# Designing a minibinder for a Streptomyces DUF4192 family protein

Target sequence: MTIEVEARMRLIDVEIDRYDWSTFECGCGKTAAHLADDLRLLAEAQSREGARALRIDDHALIQSFPQEPAVPVAAVLMAALSGDLAVGARVVCLDLLLRLVDTDDEDSAETCQSIARQGLWGLYRDLWSNTHPDLVIYAYLVLRVIETDEERLRTYRDSGRIQLPDHLAD

Starting binder sequence: MDEELEEILQLMREHEEYRAYYLYLLRKAFRRQFAEENRGRDYAHPDDPSLTKEENRARRRAYDLRMQRQFEEFLRRYLP

Predicted starting complex, target first:
Amino acid sequence: MTIEVEARMRLIDVEIDRYDWSTFECGCGKTAAHLADDLRLLAEAQSREGARALRIDDHALIQSFPQEPAVPVAAVLMAALSGDLAVGARVVCLDLLLRLVDTDDEDSAETCQSIARQGLWGLYRDLWSNTHPDLVIYAYLVLRVIETDEERLRTYRDSGRIQLPDHLAD
Amino acid sequence: MDEELEEILQLMREHEEYRAYYLYLLRKAFRRQFAEENRGRDYAHPDDPSLTKEENRARRRAYDLRMQRQFEEFLRRYLP
Repeated sequence: MTIEVEARMRLIDVEIDRYDWSTFECGCGKTAAHLADDLRLLAEAQSREGARALRIDDHALIQSFPQEPAVPVAAVLMAALSGDLAVGARVVCLDLLLRLVDTDDEDSAETCQSIARQGLWGLYRDLWSNTHPDLVIYAYLVLRVIETDEERLRTYRDSGRIQLPDHLAD
Repeated sequence: MDEELEEILQLMREHEEYRAYYLYLLRKAFRRQFAEENRGRDYAHPDDPSLTKEENRARRRAYDLRMQRQFEEFLRRYLP
């Protein structure tokens, strides 16, 4: 049976196709042409380990230095996070997004933060979801970097619904 | 090893449920200490105005690759 997935186009597929990945120098030293397929696989991953094994972070970043596909990857991650992901894949997406918004290159970091702010309420939904501790933690960490309304974030943090490590909660 | 790194490693071992948070802190602390150990070296500074933009980018990339290699070795040694 193959009714199917083949007629369905996800938001992530549209966002991936907005870029010519072959024009970017990747962290691996080659072009980023492979990232289009790897990002599709990330959205389909059913576990954190499977998602992490794709090593997309190694292509978008060298430690804290963004590579040319960093901004496009951030945009694709926001499209992925607006859709259905297995919890483990969602955690990996948020972890990578956190690293992209917090890079050592100010211009890249600001651009990635602007992208993430366009999906602000999706990040608050992940914070509020209470489906997995790491999901809540990474959503909160991203929001700490990108949210310009500190009072809003504090209000959600202090609501009593979310649980954070003592050092992070303040 | 620096005391901050040891404290974070200990917290990671004691609080597996918060591993992601402590790994994030560990990476940041390692990055700060790497920068301190390399302070005063030309490749550790943001840009050298006597170099082209591409030359400065290459120096920064080399610095970050060196840091990444050392962080990966650190993780292998202390978080096998």

All structures and effects on binding described here are a prediction model's best guesses, not measurements.

## Helices 2 and 3 and the loop before helix 2

The first variant is Y24H/R57K. Binder Tyr24, in helix 2, rests against target Leu98 and Leu141, while Arg57, in helix 3, forms a salt bridge with target Glu25. Predicted affinity is higher, and the variant becomes the incumbent. His24 touches target Leu98, Arg99 and Asp102 and hydrogen-bonds to Asp102, while Lys57 keeps the salt bridge. A smaller, polar ring may suit this partly charged patch, though either change could be responsible.

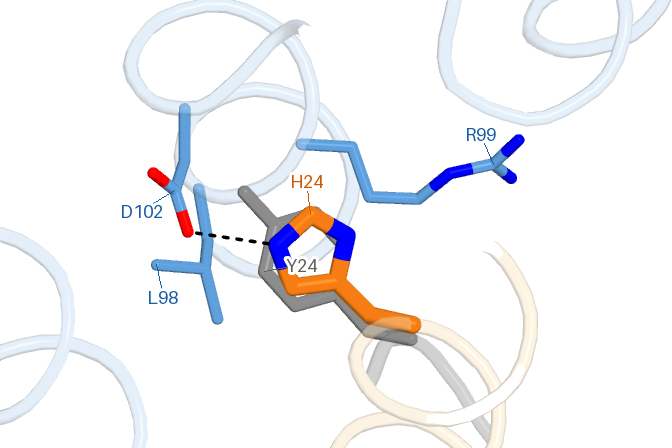
Y24H near target Leu98, Arg99 and Asp102, with the old binder laid onto the new pose, the old side chain gray, the new one orange and target residues blue. The close-ups each come from a single predicted structure, whose polar contacts are dashed; the discussion ignores those that don't recur across predictions.

H45I/Q68L alters binder His45, a loop residue grazing target Phe65, and Gln68, which lies against target Ile62 and Gln63 from helix 3. The predicted effect is neutral, so the incumbent stays. Ile45 makes no lasting contact, and Leu68 keeps the same neighbors, suggesting that position 68 need not be polar.

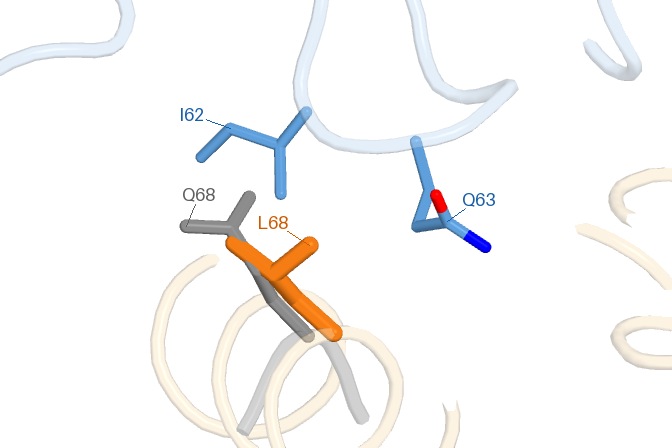
Q68L beside target Ile62 and Gln63.

H15I replaces a binder loop histidine that leans on target His167. By the model, this variant is much less likely to bind, and it is dropped. Ile15 only brushes His167. A branched aliphatic side chain is probably a poor substitute for a flat, polar ring here.

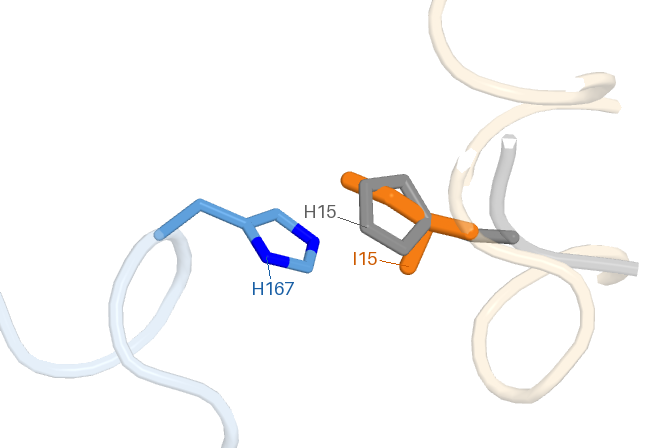
H15I beside target His167.

In A20P/R69A, binder Ala20 of helix 2 lightly touches target Asp95 and Tyr138, while Arg69 of helix 3 has no regular partner on the target. The predicted effect is positive, and both changes are kept. Pro20 settles against target Tyr138, and Ala69 stays clear of the interface. Proline may stiffen the beginning of the helix while offering a nonpolar surface, but its contribution is not isolated.

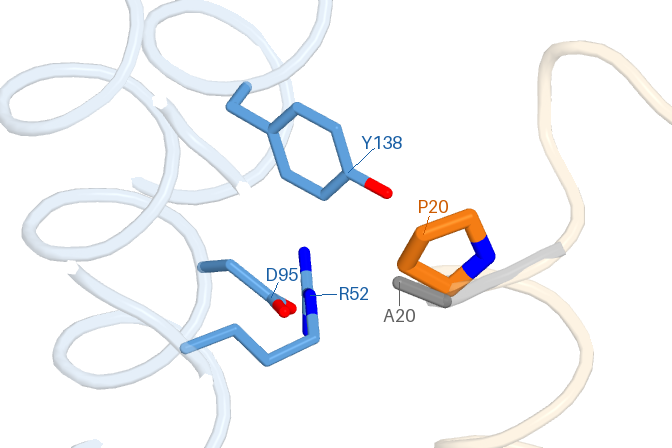
A20P with target Arg52, Asp95 and Tyr138.

Y18E changes a binder loop tyrosine that spans target Ile137, Pro165, His167 and Leu168. Predicted affinity rises, making this the incumbent. Glu18 gives up Ile137 and Pro165 but still touches Leu168 and gains a hydrogen bond to His167. A well-placed polar bond appears to be worth more here than broad aromatic contact.

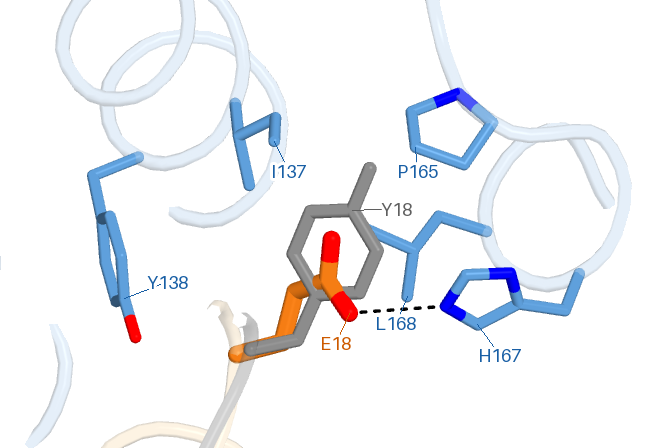
Y18E among target Ile137, Pro165, His167 and Leu168.

L9A/Q68D shortens binder Leu9, in helix 1 away from the target, and replaces Gln68, which meets target Ile62 and Gln63. The predicted effect is strongly negative, and neither change is kept. Asp68 hydrogen-bonds to Gln63 but loses Ile62, which both glutamine and leucine reach. A short, charged side chain may suit this spot poorly, or Ala9 may weaken the binder's own core.

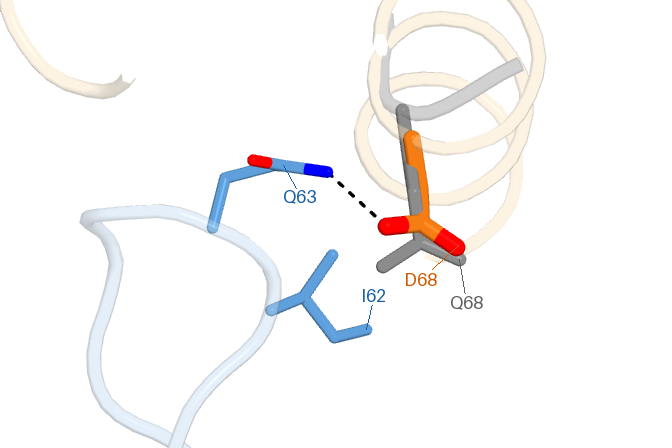
Q68D beside target Ile62 and Gln63.

## The target-facing side of helix 2

H24D/R60L replaces binder His24, which touches target Arg99 and hydrogen-bonds to Asp102, and Arg60, a helix 3 residue with no stable target contact in the incumbent. Predicted affinity is far lower, and the variant is discarded. The model cannot place it reliably, so its contacts are unknown. Repulsion between binder Asp24 and target Asp102 is a plausible cause.

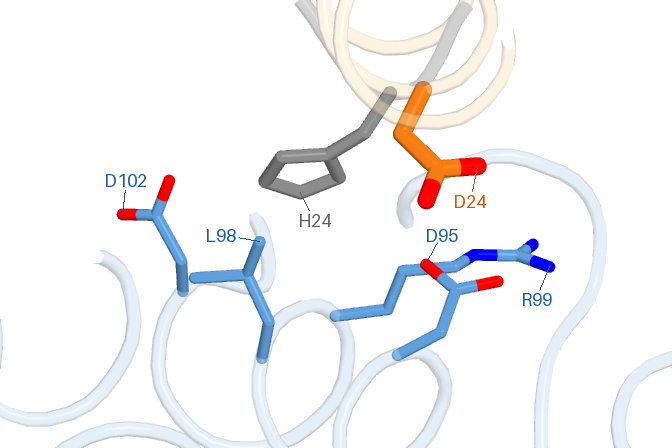
H24D near target Asp95, Leu98, Arg99 and Asp102, with the variant laid onto the earlier design's pose.

Y21E/R31K alters both ends of this face. Binder Tyr21 nestles among target Leu98, Tyr138, Leu141 and Leu168, hydrogen-bonding to Arg144 and, through its backbone, to Tyr138. Binder Arg31 touches target Phe65 and forms a salt bridge with Asp104. The model finds the variant much less likely to bind, and the incumbent stands. Again no dependable binding position emerges. Lysine preserves the charge at 31, so the likelier problem is a carboxylate in the largely hydrophobic pocket around 21.

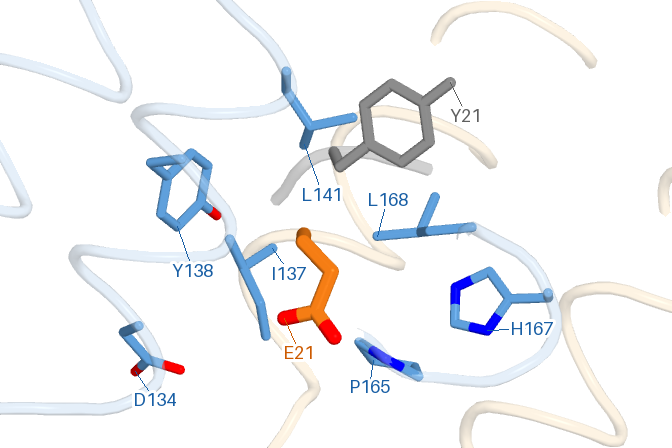
Y21E among target Ile137, Tyr138, Leu141 and Leu168.

R27Y replaces binder Arg27, which touches target Gln63 and sits near the likewise positive Arg99. Predicted affinity drops sharply, so arginine stays. Tyr27 removes the like-charge pairing and meets target Gln63 and Ser64, but binder Tyr21 loses its hold on target Leu98 and Tyr138. The rigid ring may nudge the helix away from that pocket.

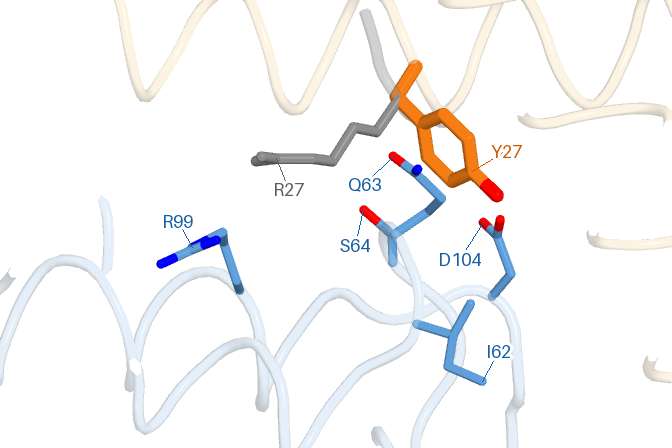
R27Y near target Gln63, Ser64 and Arg99.

## Around target Ile62 to Phe65

F71Y adds a hydroxyl to binder Phe71, which rests on target Gln63 from helix 3. The predicted effect is strongly negative, and the change is rejected. Tyr71 still meets Gln63, while binder Tyr21 loses target Leu98. The local contacts do not explain so large a loss.

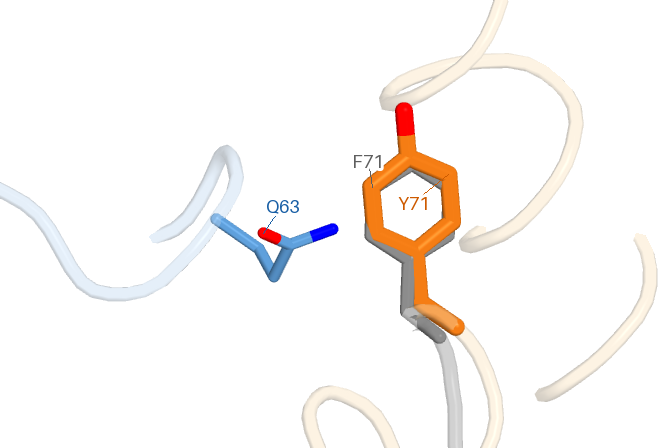
F71Y beside target Gln63.

L65Q changes a binder helix 3 leucine that skims target Ile62. Predicted affinity is lower, so leucine is retained. Gln65 makes no persistent contact, and binder Arg61 trades its hydrogen bond to the backbone of target Gly27 for a salt bridge with Glu25. Even light nonpolar contact may help position this helix.

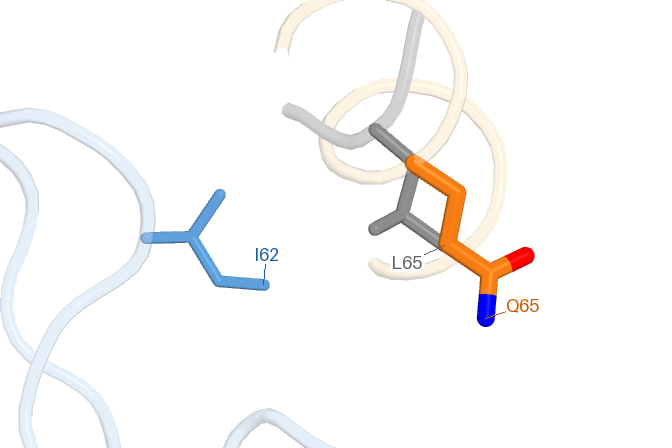
L65Q near target Ile62.

Y22R/R31Q returns to helix 2, where binder Tyr22 touches and hydrogen-bonds to target His167, and Arg31 meets target Phe65 and pairs with Asp104. By the model, binding becomes much less likely, and the variant is set aside. Arg22 keeps the hydrogen bond but loses the close packing. Gln31 hydrogen-bonds to target Asp104 and the Ser64 backbone, without the salt bridge or Phe65 contact. These bonds apparently cannot make up for the lost ring, the lost charge or both.

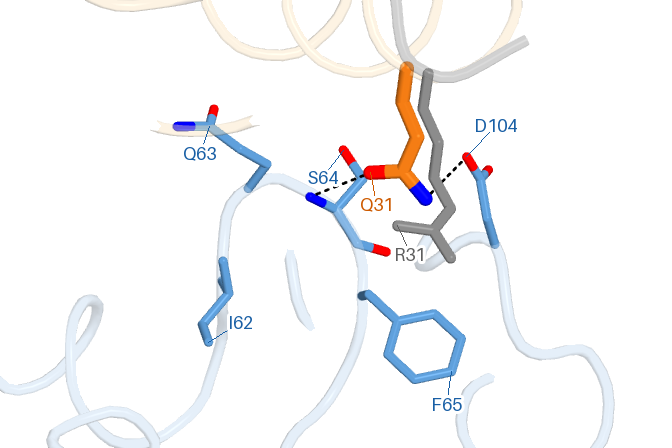
R31Q near target Ser64, Phe65 and Asp104.

## Around target His167 and Gly27

E18R/Y21L replaces binder Glu18, which is bonded to target His167 and touches Leu168, and Tyr21, which fills the pocket by target Leu141. The predicted effect is negative, leaving the incumbent in place. The binder shifts: Arg18 forms a salt bridge with target Asp134, Leu21 keeps only target Tyr138 and Leu141, and His15 leaves target His167. Leucine may underfill the pocket, or the new salt bridge may pull the loop aside.

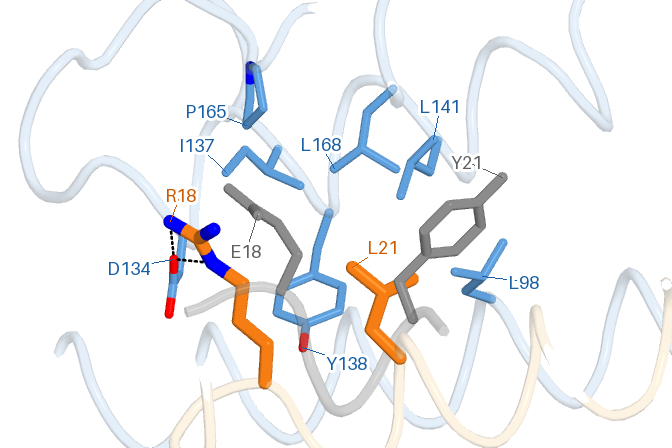
E18R/Y21L near target Asp134, Tyr138, Leu141 and Leu168.

E18N/R61Y also replaces Glu18, the binder's partner for target His167 and Leu168, along with Arg61 of helix 3, which hydrogen-bonds to the backbone of target Gly27. Predicted affinity falls steeply, and neither change survives. Asn18 preserves the local contacts, whereas Tyr61 abandons Gly27 and leans on target Ile62. Losing that backbone bond is a likely cause, although the lost charge at 18 could also matter.

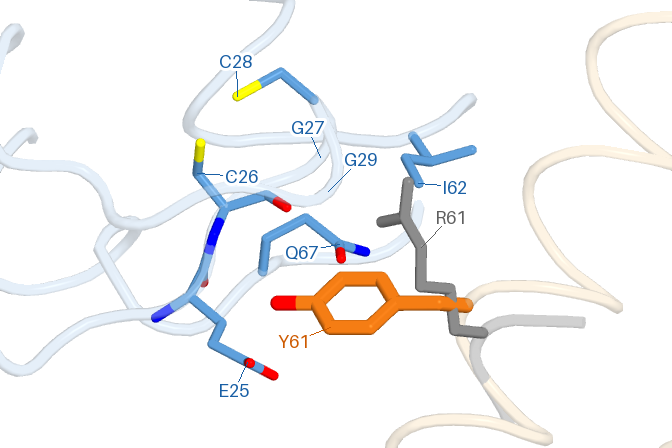
R61Y near target Glu25, Gly27 and Ile62.

## Along helix 3

R60L/D64N changes binder Arg60, which has no settled target contact, and Asp64, which lies against target Ile62. The model rates this variant more likely to bind, and it becomes the incumbent. Leu60 meets target Phe65, Asn64 touches both Ile62 and Phe65, and binder Gln68 gains a hydrogen bond to target Gln63. Uncharged side chains probably suit this hydrophobic patch better, though the credit cannot be divided. Leu60's presence here also points toward Asp24 as the problem in H24D/R60L.

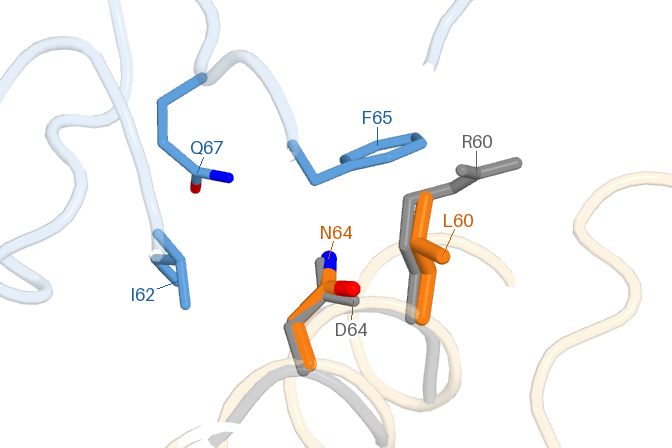
R60L/D64N near target Ile62, Phe65 and Gln67.

F71Y is now made in this incumbent, where binder Phe71 still rests on target Gln63. Predicted affinity is essentially unchanged, and phenylalanine stays. Tyr71 keeps the contact, while binder Gln68 loses its hydrogen bond to Gln63. The earlier penalty may therefore depend on the surrounding sequence or reflect variability in the prediction.

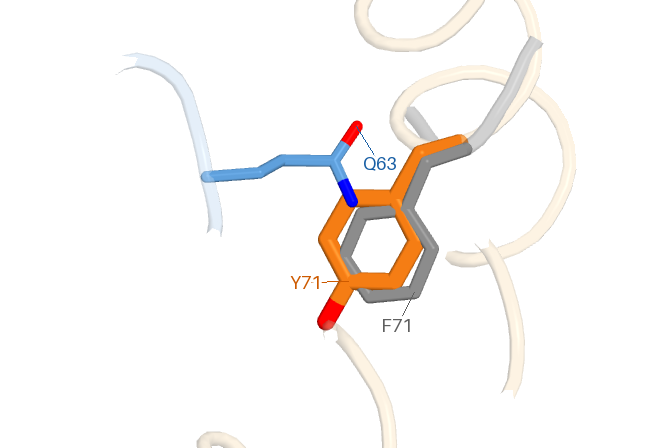
F71Y with target Gln63.

F71Y/R76A combines the same change beside target Gln63 with removal of binder Arg76, which lies off the interface in helix 3. The predicted effect is again negligible, and the incumbent remains. The contacts match those of F71Y alone, suggesting that position 76 matters little.

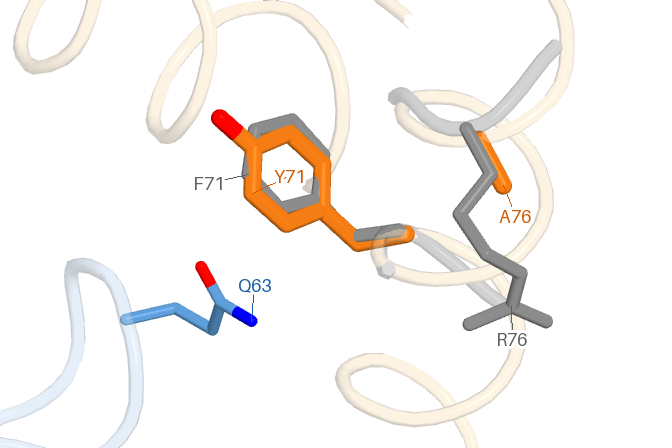
F71Y/R76A, with target Gln63 drawn.

L25E/L65K puts charges in place of binder Leu25, in helix 2 with no consistent target contact, and Leu65, which now sits against target Ile62. Predicted affinity is much lower, and the variant is rejected. Glu25 of the binder makes no lasting contact, Lys65 leaves Ile62 and only grazes target Gly27, and binder Tyr21 loses target Leu141 and Arg144. As with L65Q, a polar replacement seems unsuited to Ile62, though L25E may also disturb the binder's fold.

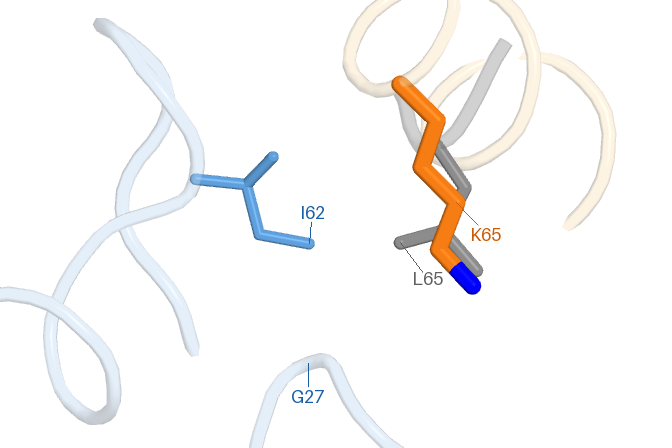
L65K near target Gly27 and Ile62.

## What the target wants from a binder

The best design carries Y18E/A20P/Y24H/R57K/R60L/D64N/R69A. Its interface is modelled with confidence, and its predicted affinity is far higher than that of the starting binder.

Final binder sequence: MDEELEEILQLMREHEEERPYYLHLLRKAFRRQFAEENRGRDYAHPDDPSLTKEENKARLRAYNLRMQAQFEEFLRRYLP

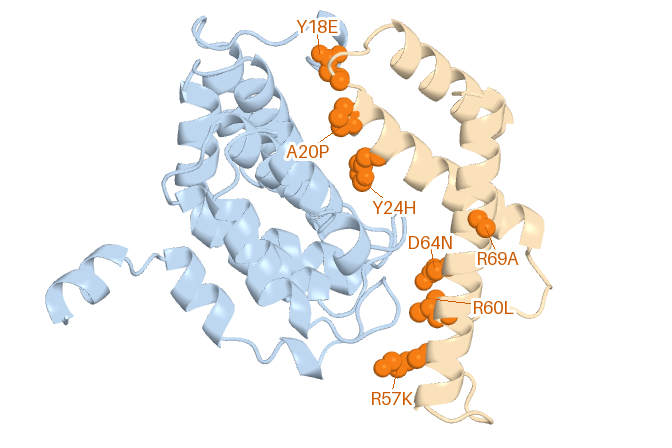
The final complex, with the target pale blue, the binder pale orange and side chains that differ from the start shown as orange spheres.

On the helix 2 side, the predictions favor a large aromatic residue at binder position 21, with tyrosine filling the pocket of target Leu98, Tyr138, Leu141 and Leu168 and bonding to Arg144. Around target His167 they favor rings at binder positions 15 and 22 and glutamate at 18. Binder His24 supplies a hydrogen bond to target Asp102, Lys28 and Arg31 bring positive charge to the area around target Asp104, and Arg27 is preferred to tyrosine despite the nearby target Arg99.

Along helix 3, the predictions favor uncharged side chains against target Ile62, Gln63 and Phe65: binder Leu60, Asn64, Leu65, Met67, Gln68 and Phe71. Beside these, binder Lys57 pairs with target Glu25 and Glu68, and Arg61 reaches the backbone of target Gly27.

The model disfavors isoleucine at binder position 15, tyrosine at 27 and polar residues at 65. Acidic residues at 21, 24 and 68 and tyrosine at 61 also look best avoided, although each is seen only alongside another change.